A valine on a helix near the C-terminal end of VP5, a protein from the Microviridae, sits at the heart of the site studied here, where the first and third helices of a 63-residue minibinder close around it. Every structure and binding outcome below is computed, and none has been measured in an experiment.

The target sequence: MIMQACAVYDKKVNAYMLPQFFRTRGEAMRAFMDAVNSEQAPWKRHAEDYLFCLLGTYDDSSGVTVNKDVPEILMSAMDCVVLDNNNLSSSAALGSA

The starting binder: SFEELSRRVNSPVDRLVEAGSDEEYARIREELARVIAEFLPPEEAALLFSVAIEKVEIRREQQ

Backbone model:
Amino acid sequence: MIMQACAVYDKKVNAYMLPQFFRTRGEAMRAFMDAVNSEQAPWKRHAEDYLFCLLGTYDDSSGVTVNKDVPEILMSAMDCVVLDNNNLSSSAALGSA
Amino acid sequence: SFEELSRRVNSPVDRLVEAGSDEEYARIREELARVIAEFLPPEEAALLFSVAIEKVEIRREQQ
């Protein structure tokens, strides 16, 4: 199965945090939106500093990782804050996303 | 300000979720793009717009 490797980029530190793996881009984006809204990290308070990026793919049948030439910005933490008006709940959209 | 942008996008987002025709959806979608463009430069506006549409489509699937 081809998984999407995604990580948060911290502009202030100029570094990517530990990557996570998702079945789809949509699953990854929903998980990030939920994390920002739950304030599990300082992303909501410092939303201007964080980008959620797609780094590449991981094939769990072969162990092969393929990185993109340039990470793709999927969304910013600021996007999550701007759109957080109780229009999206994790249980209603994608289960725990 | 981002607080004002958030207030301004709420109505178009909710109305897109409830849109009953392709014509209505298209009109409100254009309104949303215009609202976002008032506050953000093109690259940031395009990103926010695409995220907002994803959120709308998730909500529409719940209906």
């Amino acid at each position: 199965m081809i998984m999407q490797a995604c990580a948060v980029y911290d502009k202030k530190v100029n570094a990517y945090m530990l990557p996570q793996f998702f079945r789809t881009r949509g699953e990854a984006m929903r998980a990030f939106m939920d994390a920002v809204n739950s304030e599990q990290a300082p992303w909501k308070r410092h939303a201007e500093d964080y980008l959620f990026c797609l780094l590449g793919t991981y094939d769990d049948s072969s162990g092969v990782t393929v990185n993109k030439d340039v990470p793709e910005i999927l969304m910013s933490a600021m996007d999550c804050v701007v759109l957080d008006n109780n229009n999206l709940s994790s249980s209603a959209a994608l289960g725990s996303a | 300000s981002f607080e004002e942008l958030s207030r301004r996008v709420n109505s178009p987002v909710d109305r897109l979720v409830e849109a009953g025709s392709d014509e209505e959806y298209a009109r409100i979608r254009e309104e949303l793009a215009r609202v976002i463009a008032e506050f953000l430069p093109p690259e940031e506006a395009a990103l926010l717009f695409s995220v907002a549409i994803e959120k709308v489509e998730i909500r529409r699937e719940q209906q």

That valine is the target's Val82. Each variant mutates the reference, meaning the best binder so far, which at first is the starting design.

## Positions 5 and 48

The binder's Leu5 touches the target's Val82, while its Leu48 lies against the target's Asp79, Val82 and Leu83. With lysine in place of Leu5 and valine in place of Leu48, how does predicted affinity compare with the reference?

It falls short. No reliable arrangement of the complex emerges, so the new contacts are unknown. Either mutation could thin the nonpolar cover over Val82.

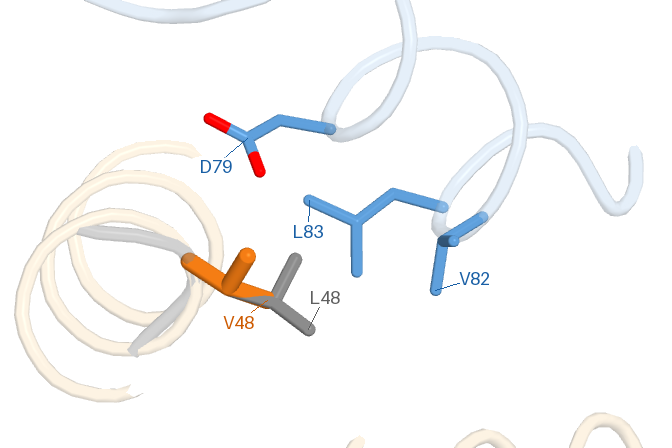
Valine in place of Leu48, overlaid on the earlier pose near target Asp79, Val82 and Leu83, with the old side chain gray, the new one orange and the target's residues blue. Throughout, dashed lines are the polar contacts of just the one model drawn; some don't hold up in repeat predictions, and the text doesn't count them.

## Positions 2 and 51

The binder's Phe2 rests on the target's Met78 and Val82, and its Val51 on the target's Met75, Asp79 and Leu83. How do tyrosine in place of Phe2 and leucine in place of Val51 look for binding?

Poor; predicted binding deteriorates, and the binder's placement is uncertain. Both mutations add bulk and may crowd the interface, but their effects cannot be separated.

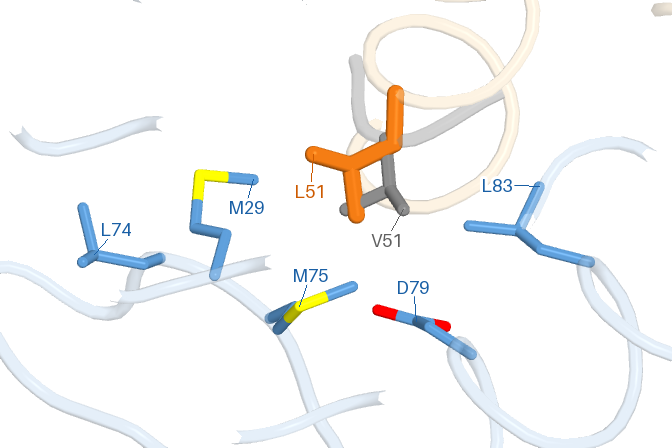
Leucine in place of Val51, beside target Met75, Asp79 and Leu83.

## Position 5

This variant has only arginine in place of Leu5, a neighbor of the target's Val82. Is it a poorer binder than the reference?

Yes, it is predicted to be poorer. Its contacts are unresolved, but a charged side chain is plausibly a worse partner than leucine for valine's methyl groups.

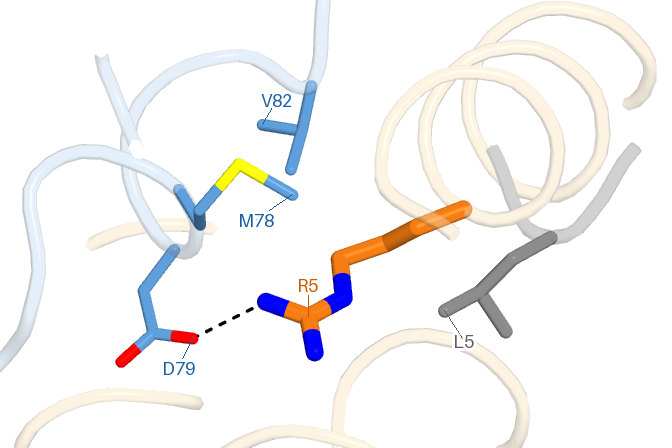
Arginine in place of Leu5, near target Met78, Asp79 and Val82.

## Position 47

The binder's Leu47 leans on the target's Met75. How does phenylalanine in place of Leu47 compare with the reference in affinity?

It falls short in the prediction, with no dependable bound structure. Aromatic rings often pair well with methionine, so the difficulty may be fitting a flat, rigid shape here.

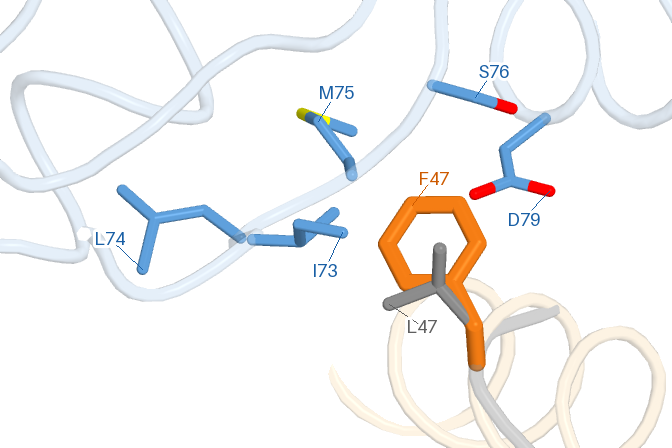
Phenylalanine in place of Leu47, overlaid on the earlier pose near target Ile73 and Met75.

## Position 51

The binder's Val51 nestles among the target's Met75, Asp79 and Leu83. How does tyrosine in place of Val51 look for binding?

Unfavorable; computed binding weakens. Where the ring would settle is unclear, but it is probably too large for a space that suits valine.

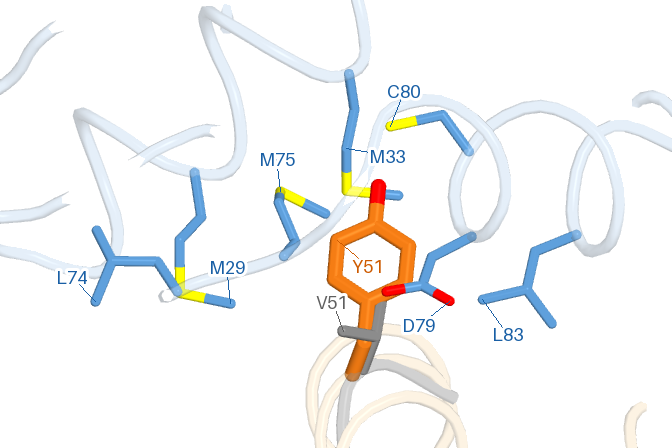
Tyrosine in place of Val51, overlaid on the earlier pose among target Met75, Asp79 and Leu83.

## Position 55

The binder's Lys55 lies along the target's Leu83 and hydrogen-bonds to its backbone. Does arginine in place of Lys55 make a poorer binder?

Yes, the modelled binding is poorer, and the geometry is too uncertain to read. Since the charge is preserved, arginine's broader tip may simply fit less well than lysine's amine.

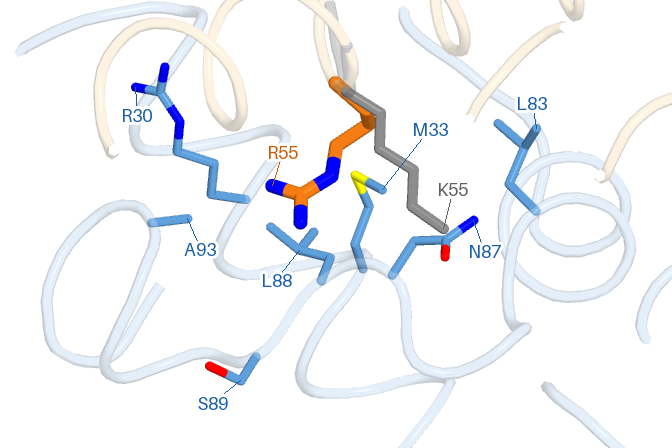
Arginine in place of Lys55, overlaid on the earlier pose near target Arg30, Met33 and Leu83.

## Position 6

The binder's Ser6 touches the target's Val82 and hydrogen-bonds to its backbone. How does isoleucine in place of Ser6 compare with the reference?

It trails the reference in predicted affinity and yields no trustworthy pose. An isoleucine side chain cannot form hydrogen bonds, which may be a liability beside exposed target backbone.

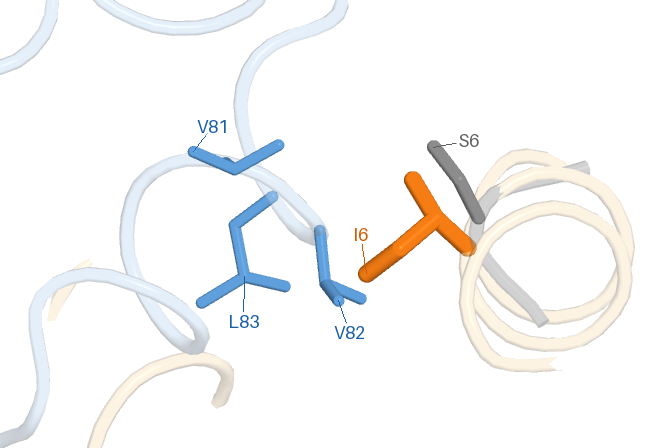
Isoleucine in place of Ser6, overlaid on the earlier pose beside target Val81, Val82 and Leu83.

## Arginine at position 6

The same serine, with its hydrogen bond to the target's Val82, now gives way to a long, charged residue. How does arginine in place of Ser6 look for binding?

Promising: predicted binding improves, and this variant becomes the reference. Arg6 still touches Val82 but lacks serine's hydrogen bond. The binder's Phe2 now reaches the target's Val81 and its Leu47 the target's Ile73, while its Ile58 leaves the target's Arg30. A small shift in seating may help, though these contacts do not clearly explain the gain.

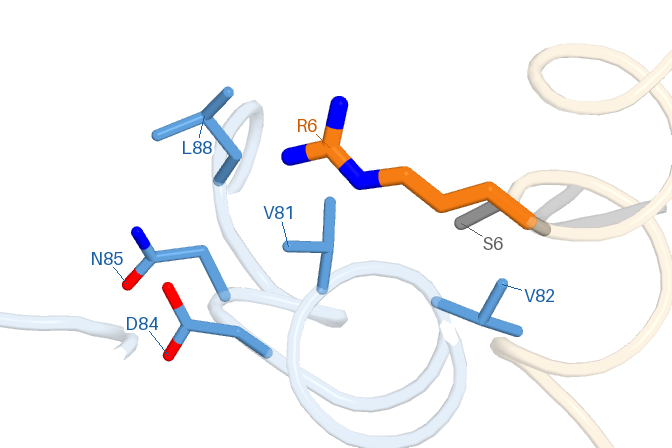
Arginine in place of Ser6, near target Val81, Val82 and Asp84.

## Lysines at positions 5 and 48

The binder's Leu5 and Leu48 both cover the target's Val82, and Leu48 also meets the target's Asp79 and Leu83. With lysine in place of each leucine, is the variant a poorer binder?

Yes, far poorer by prediction, with no settled pose. Lysine could in principle pair with Asp79, but putting charges against Val82 and Leu83 probably costs more. Neither mutation is isolated here.

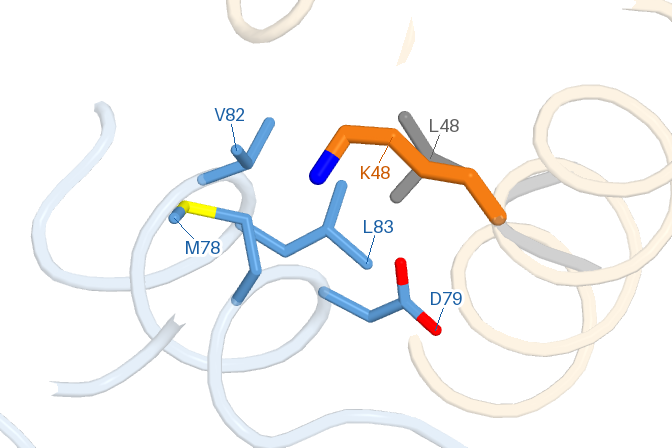
Lysine in place of Leu48, overlaid on the earlier pose near target Asp79, Val82 and Leu83.

## Positions 6 and 9

The binder's Arg6 contacts the target's Val82, while its Val9 only grazes the target's Val82 and Leu83. How does a variant with tryptophan in place of Arg6 and phenylalanine in place of Val9 compare with the reference?

It falls far short in computed affinity and cannot be placed reliably. The large rings may keep the first helix from seating, although either mutation could be responsible.

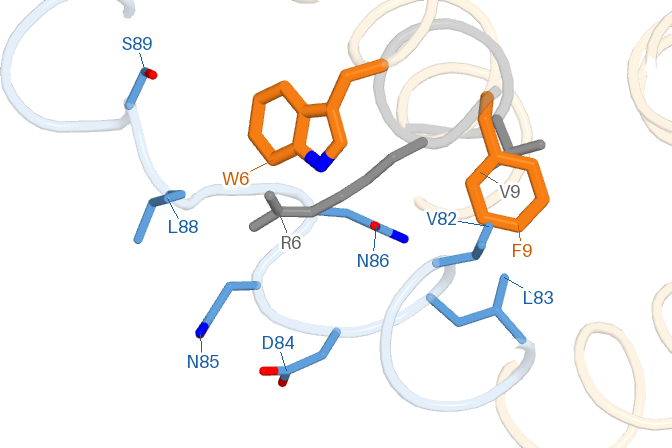
Tryptophan in place of Arg6 and phenylalanine in place of Val9, overlaid on the earlier pose near target Val82, Leu83 and Asn85.

## Histidine at position 47

The reference's Leu47 touches the target's Ile73 and Met75. How does histidine in place of Leu47 look for binding?

Poor; binding is expected to deteriorate. The new contacts cannot be assigned, but a rigid, polar ring seems ill suited to these greasy neighbors.

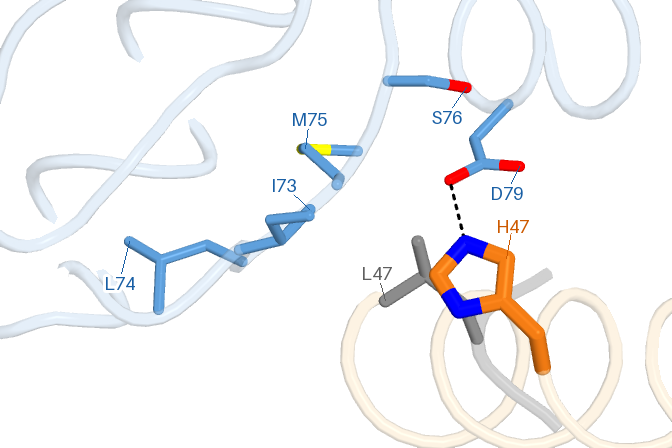
Histidine in place of Leu47, beside target Ile73 and Met75.

## Positions 9 and 48

The binder's Val9 skims the target's Val82 and Leu83, and its Leu48 presses on both and on the target's Asp79. Do aspartate in place of Val9 and lysine in place of Leu48 make a poorer binder?

Yes, a much poorer one in the prediction, with no clear binding geometry. Both variants carrying Lys48 fare badly, suggesting that this patch resists charge, but each also carries another mutation.

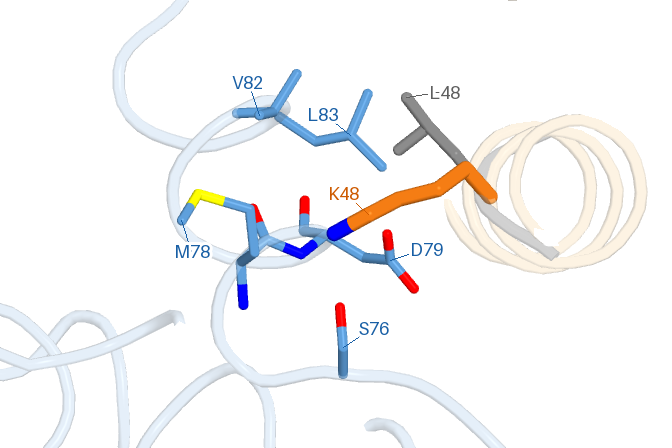
Lysine in place of Leu48, overlaid on the earlier pose near target Ser76, Asp79, Val82 and Leu83.

## Position 54

The binder's Glu54, on the third helix, lies against the target's Met29. How does phenylalanine in place of Glu54 compare with the reference in affinity?

It outperforms the reference by a wide predicted margin and takes over that role. Phe54 touches the target's Gly26, Met29 and Met33, and the binder's Ile58 regains the target's Arg30. Glycine leaves room on the helix face and methionines mold readily around a ring, so this surface probably suits phenylalanine much better than a carboxylate.

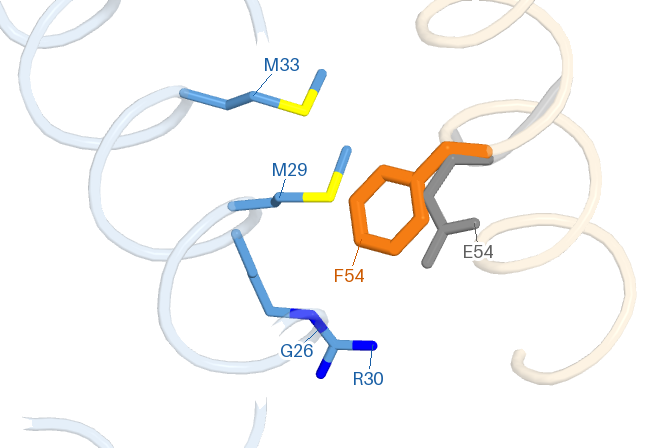
Phenylalanine in place of Glu54, with target Gly26, Met29, Arg30 and Met33.

## Phenylalanine at position 6

In this reference's model, Arg6 hydrogen-bonds to the backbone of the target's Val81 and Asp84 and touches the target's Val82 and Leu88. How does phenylalanine in place of Arg6 look for binding?

Very poor; predicted binding drops sharply. The ring meets the target's Val82, Asp84 and Asn87 but makes no hydrogen bonds. As with isoleucine, a nonpolar side chain appears mismatched to this polar edge.

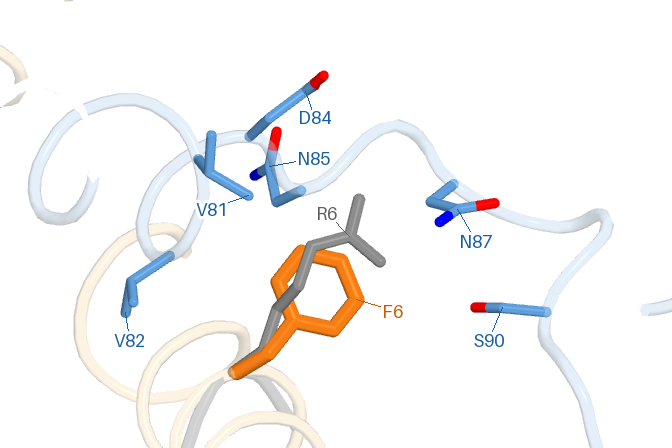
Phenylalanine in place of Arg6, with the old binder overlaid on the new pose, near target Val82, Asp84 and Asn87.

## Tryptophan at position 47

The binder's Leu47 still sits against the target's Ile73 and Met75. Does tryptophan in place of Leu47 make a poorer binder?

Yes, it is computed to be far poorer. Trp47 keeps Ile73 and reaches the target's own Leu51, but loses Met75. Phenylalanine and histidine also lose ground here, which suggests that rings fit less well than a branched aliphatic chain.

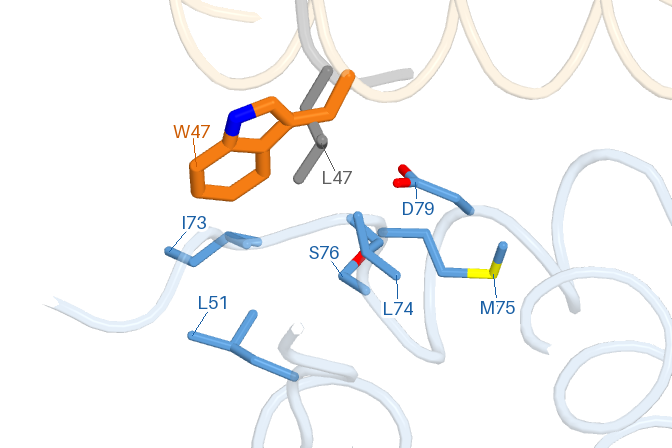
Tryptophan in place of Leu47, near target Leu51, Ile73 and Met75.

## Positions 46 and 58

The binder's Ala46 has no lasting contact with VP5, and its Ile58 touches the target's Arg30. With glutamate in place of Ala46 and methionine in place of Ile58, how does affinity compare?

The variant is predicted to outperform the reference, and both mutations are carried forward. Glu46 likewise finds no steady partner, and Met58 stays on Arg30, so the contacts do not explain the gain. Methionine may follow arginine's stem more closely, or glutamate may suit an exposed position; neither is tested alone.

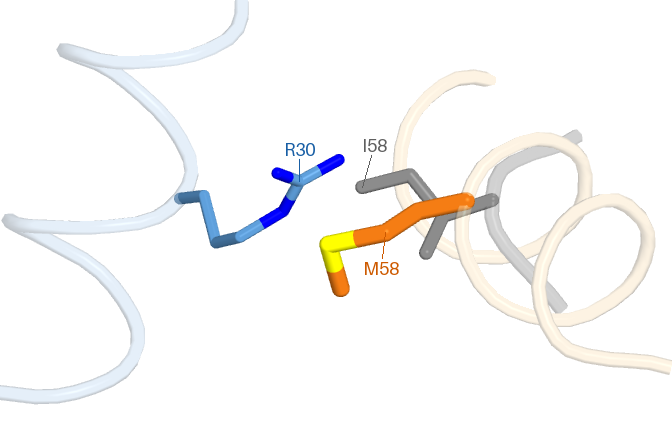
Methionine in place of Ile58, beside target Arg30.

## Position 10

The binder's Asn10 rests against Asn85 in a target loop. How does threonine in place of Asn10 look for binding?

Unremarkable, with predicted binding about unchanged, so Asn10 stays. Thr10 only brushes Asn85, suggesting that this contact contributes little.

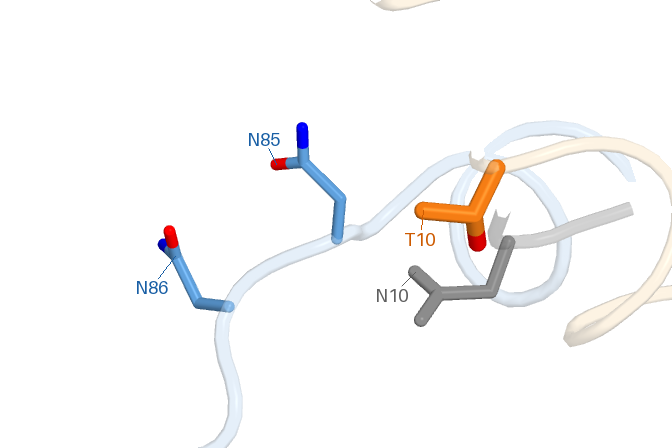
Threonine in place of Asn10, near target Asn85 and Asn86.

## Asparagine at position 51

The binder's Val51 remains among the target's Met75, Asp79 and Leu83. Is the variant with asparagine in place of Val51 a poorer binder?

Yes, far poorer as modelled. Asn51 keeps Met75 and hydrogen-bonds to Asp79 and to the backbone of the target's Leu74. However, it loses Leu83, and the binder's Phe2 loses the target's Val81. The new bonds probably fail to repay the cost of stripping water from an amide and giving up nonpolar contact.

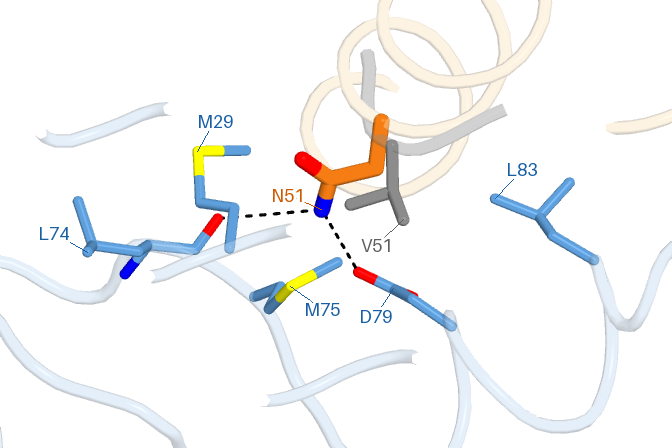
Asparagine in place of Val51, among target Leu74, Met75, Asp79 and Leu83.

## Serine at position 6

In the current reference, Arg6 simply rests on the target's Val82. How does serine in place of Arg6 compare in affinity?

It matches the reference closely in the prediction, and Arg6 is kept. Ser6 touches Val82 and restores the hydrogen bond to its backbone. Arginine's earlier advantage therefore seems to depend on the rest of the interface.

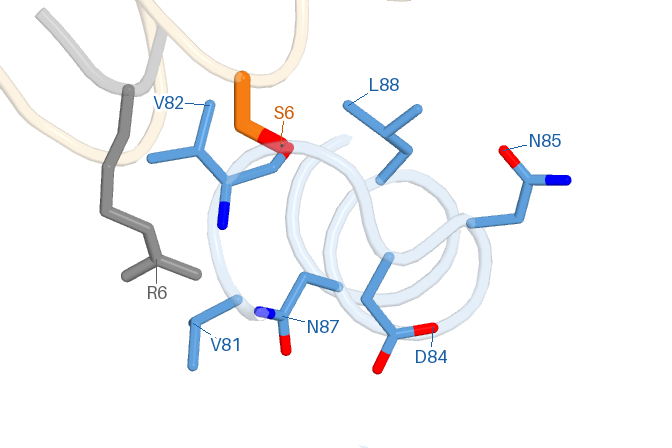
Serine in place of Arg6, near target Val81, Val82 and Asp84.

## The best design and what VP5 favors

The best design has arginine in place of Ser6, glutamate in place of Ala46, phenylalanine in place of Glu54 and methionine in place of Ile58. It is predicted to bind far better than the start, and its interface is modelled with confidence.

Its sequence: SFEELRRRVNSPVDRLVEAGSDEEYARIREELARVIAEFLPPEEAELLFSVAIFKVEMRREQQ

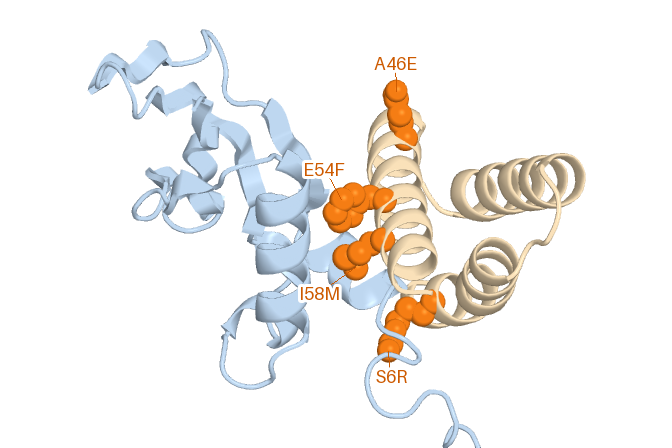
The whole final complex, with the target pale blue, the binder pale orange and the side chains that differ from the start as orange spheres.

The predictions favor a closely fitted, nonpolar core, with the binder's Phe2, Leu5 and Leu48 around the target's Val82, and its Leu48, Val51 and Ala52 over the target's Leu83. Binder position 51 does best small and hydrophobic, and position 47 prefers leucine against the target's Ile73 and Met75. The largest gain from a single mutation comes from a ring at position 54, facing the target's Gly26, Met29 and Met33.

Around that core, the predictions favor lysine at binder position 55, bonded to the backbone of the target's Leu83, and a side chain capable of hydrogen bonding, arginine or serine, at position 6. The binder's Glu46 and Met58 are supported only as a pair, and position 10 accepts either asparagine or threonine.

They argue against rings at position 47, bulk or polarity at 51, large nonpolar residues at 6, and positive charge at 5 and probably 48. In the core, extra hydrogen bonds are not expected to make up for a lost hydrophobic fit.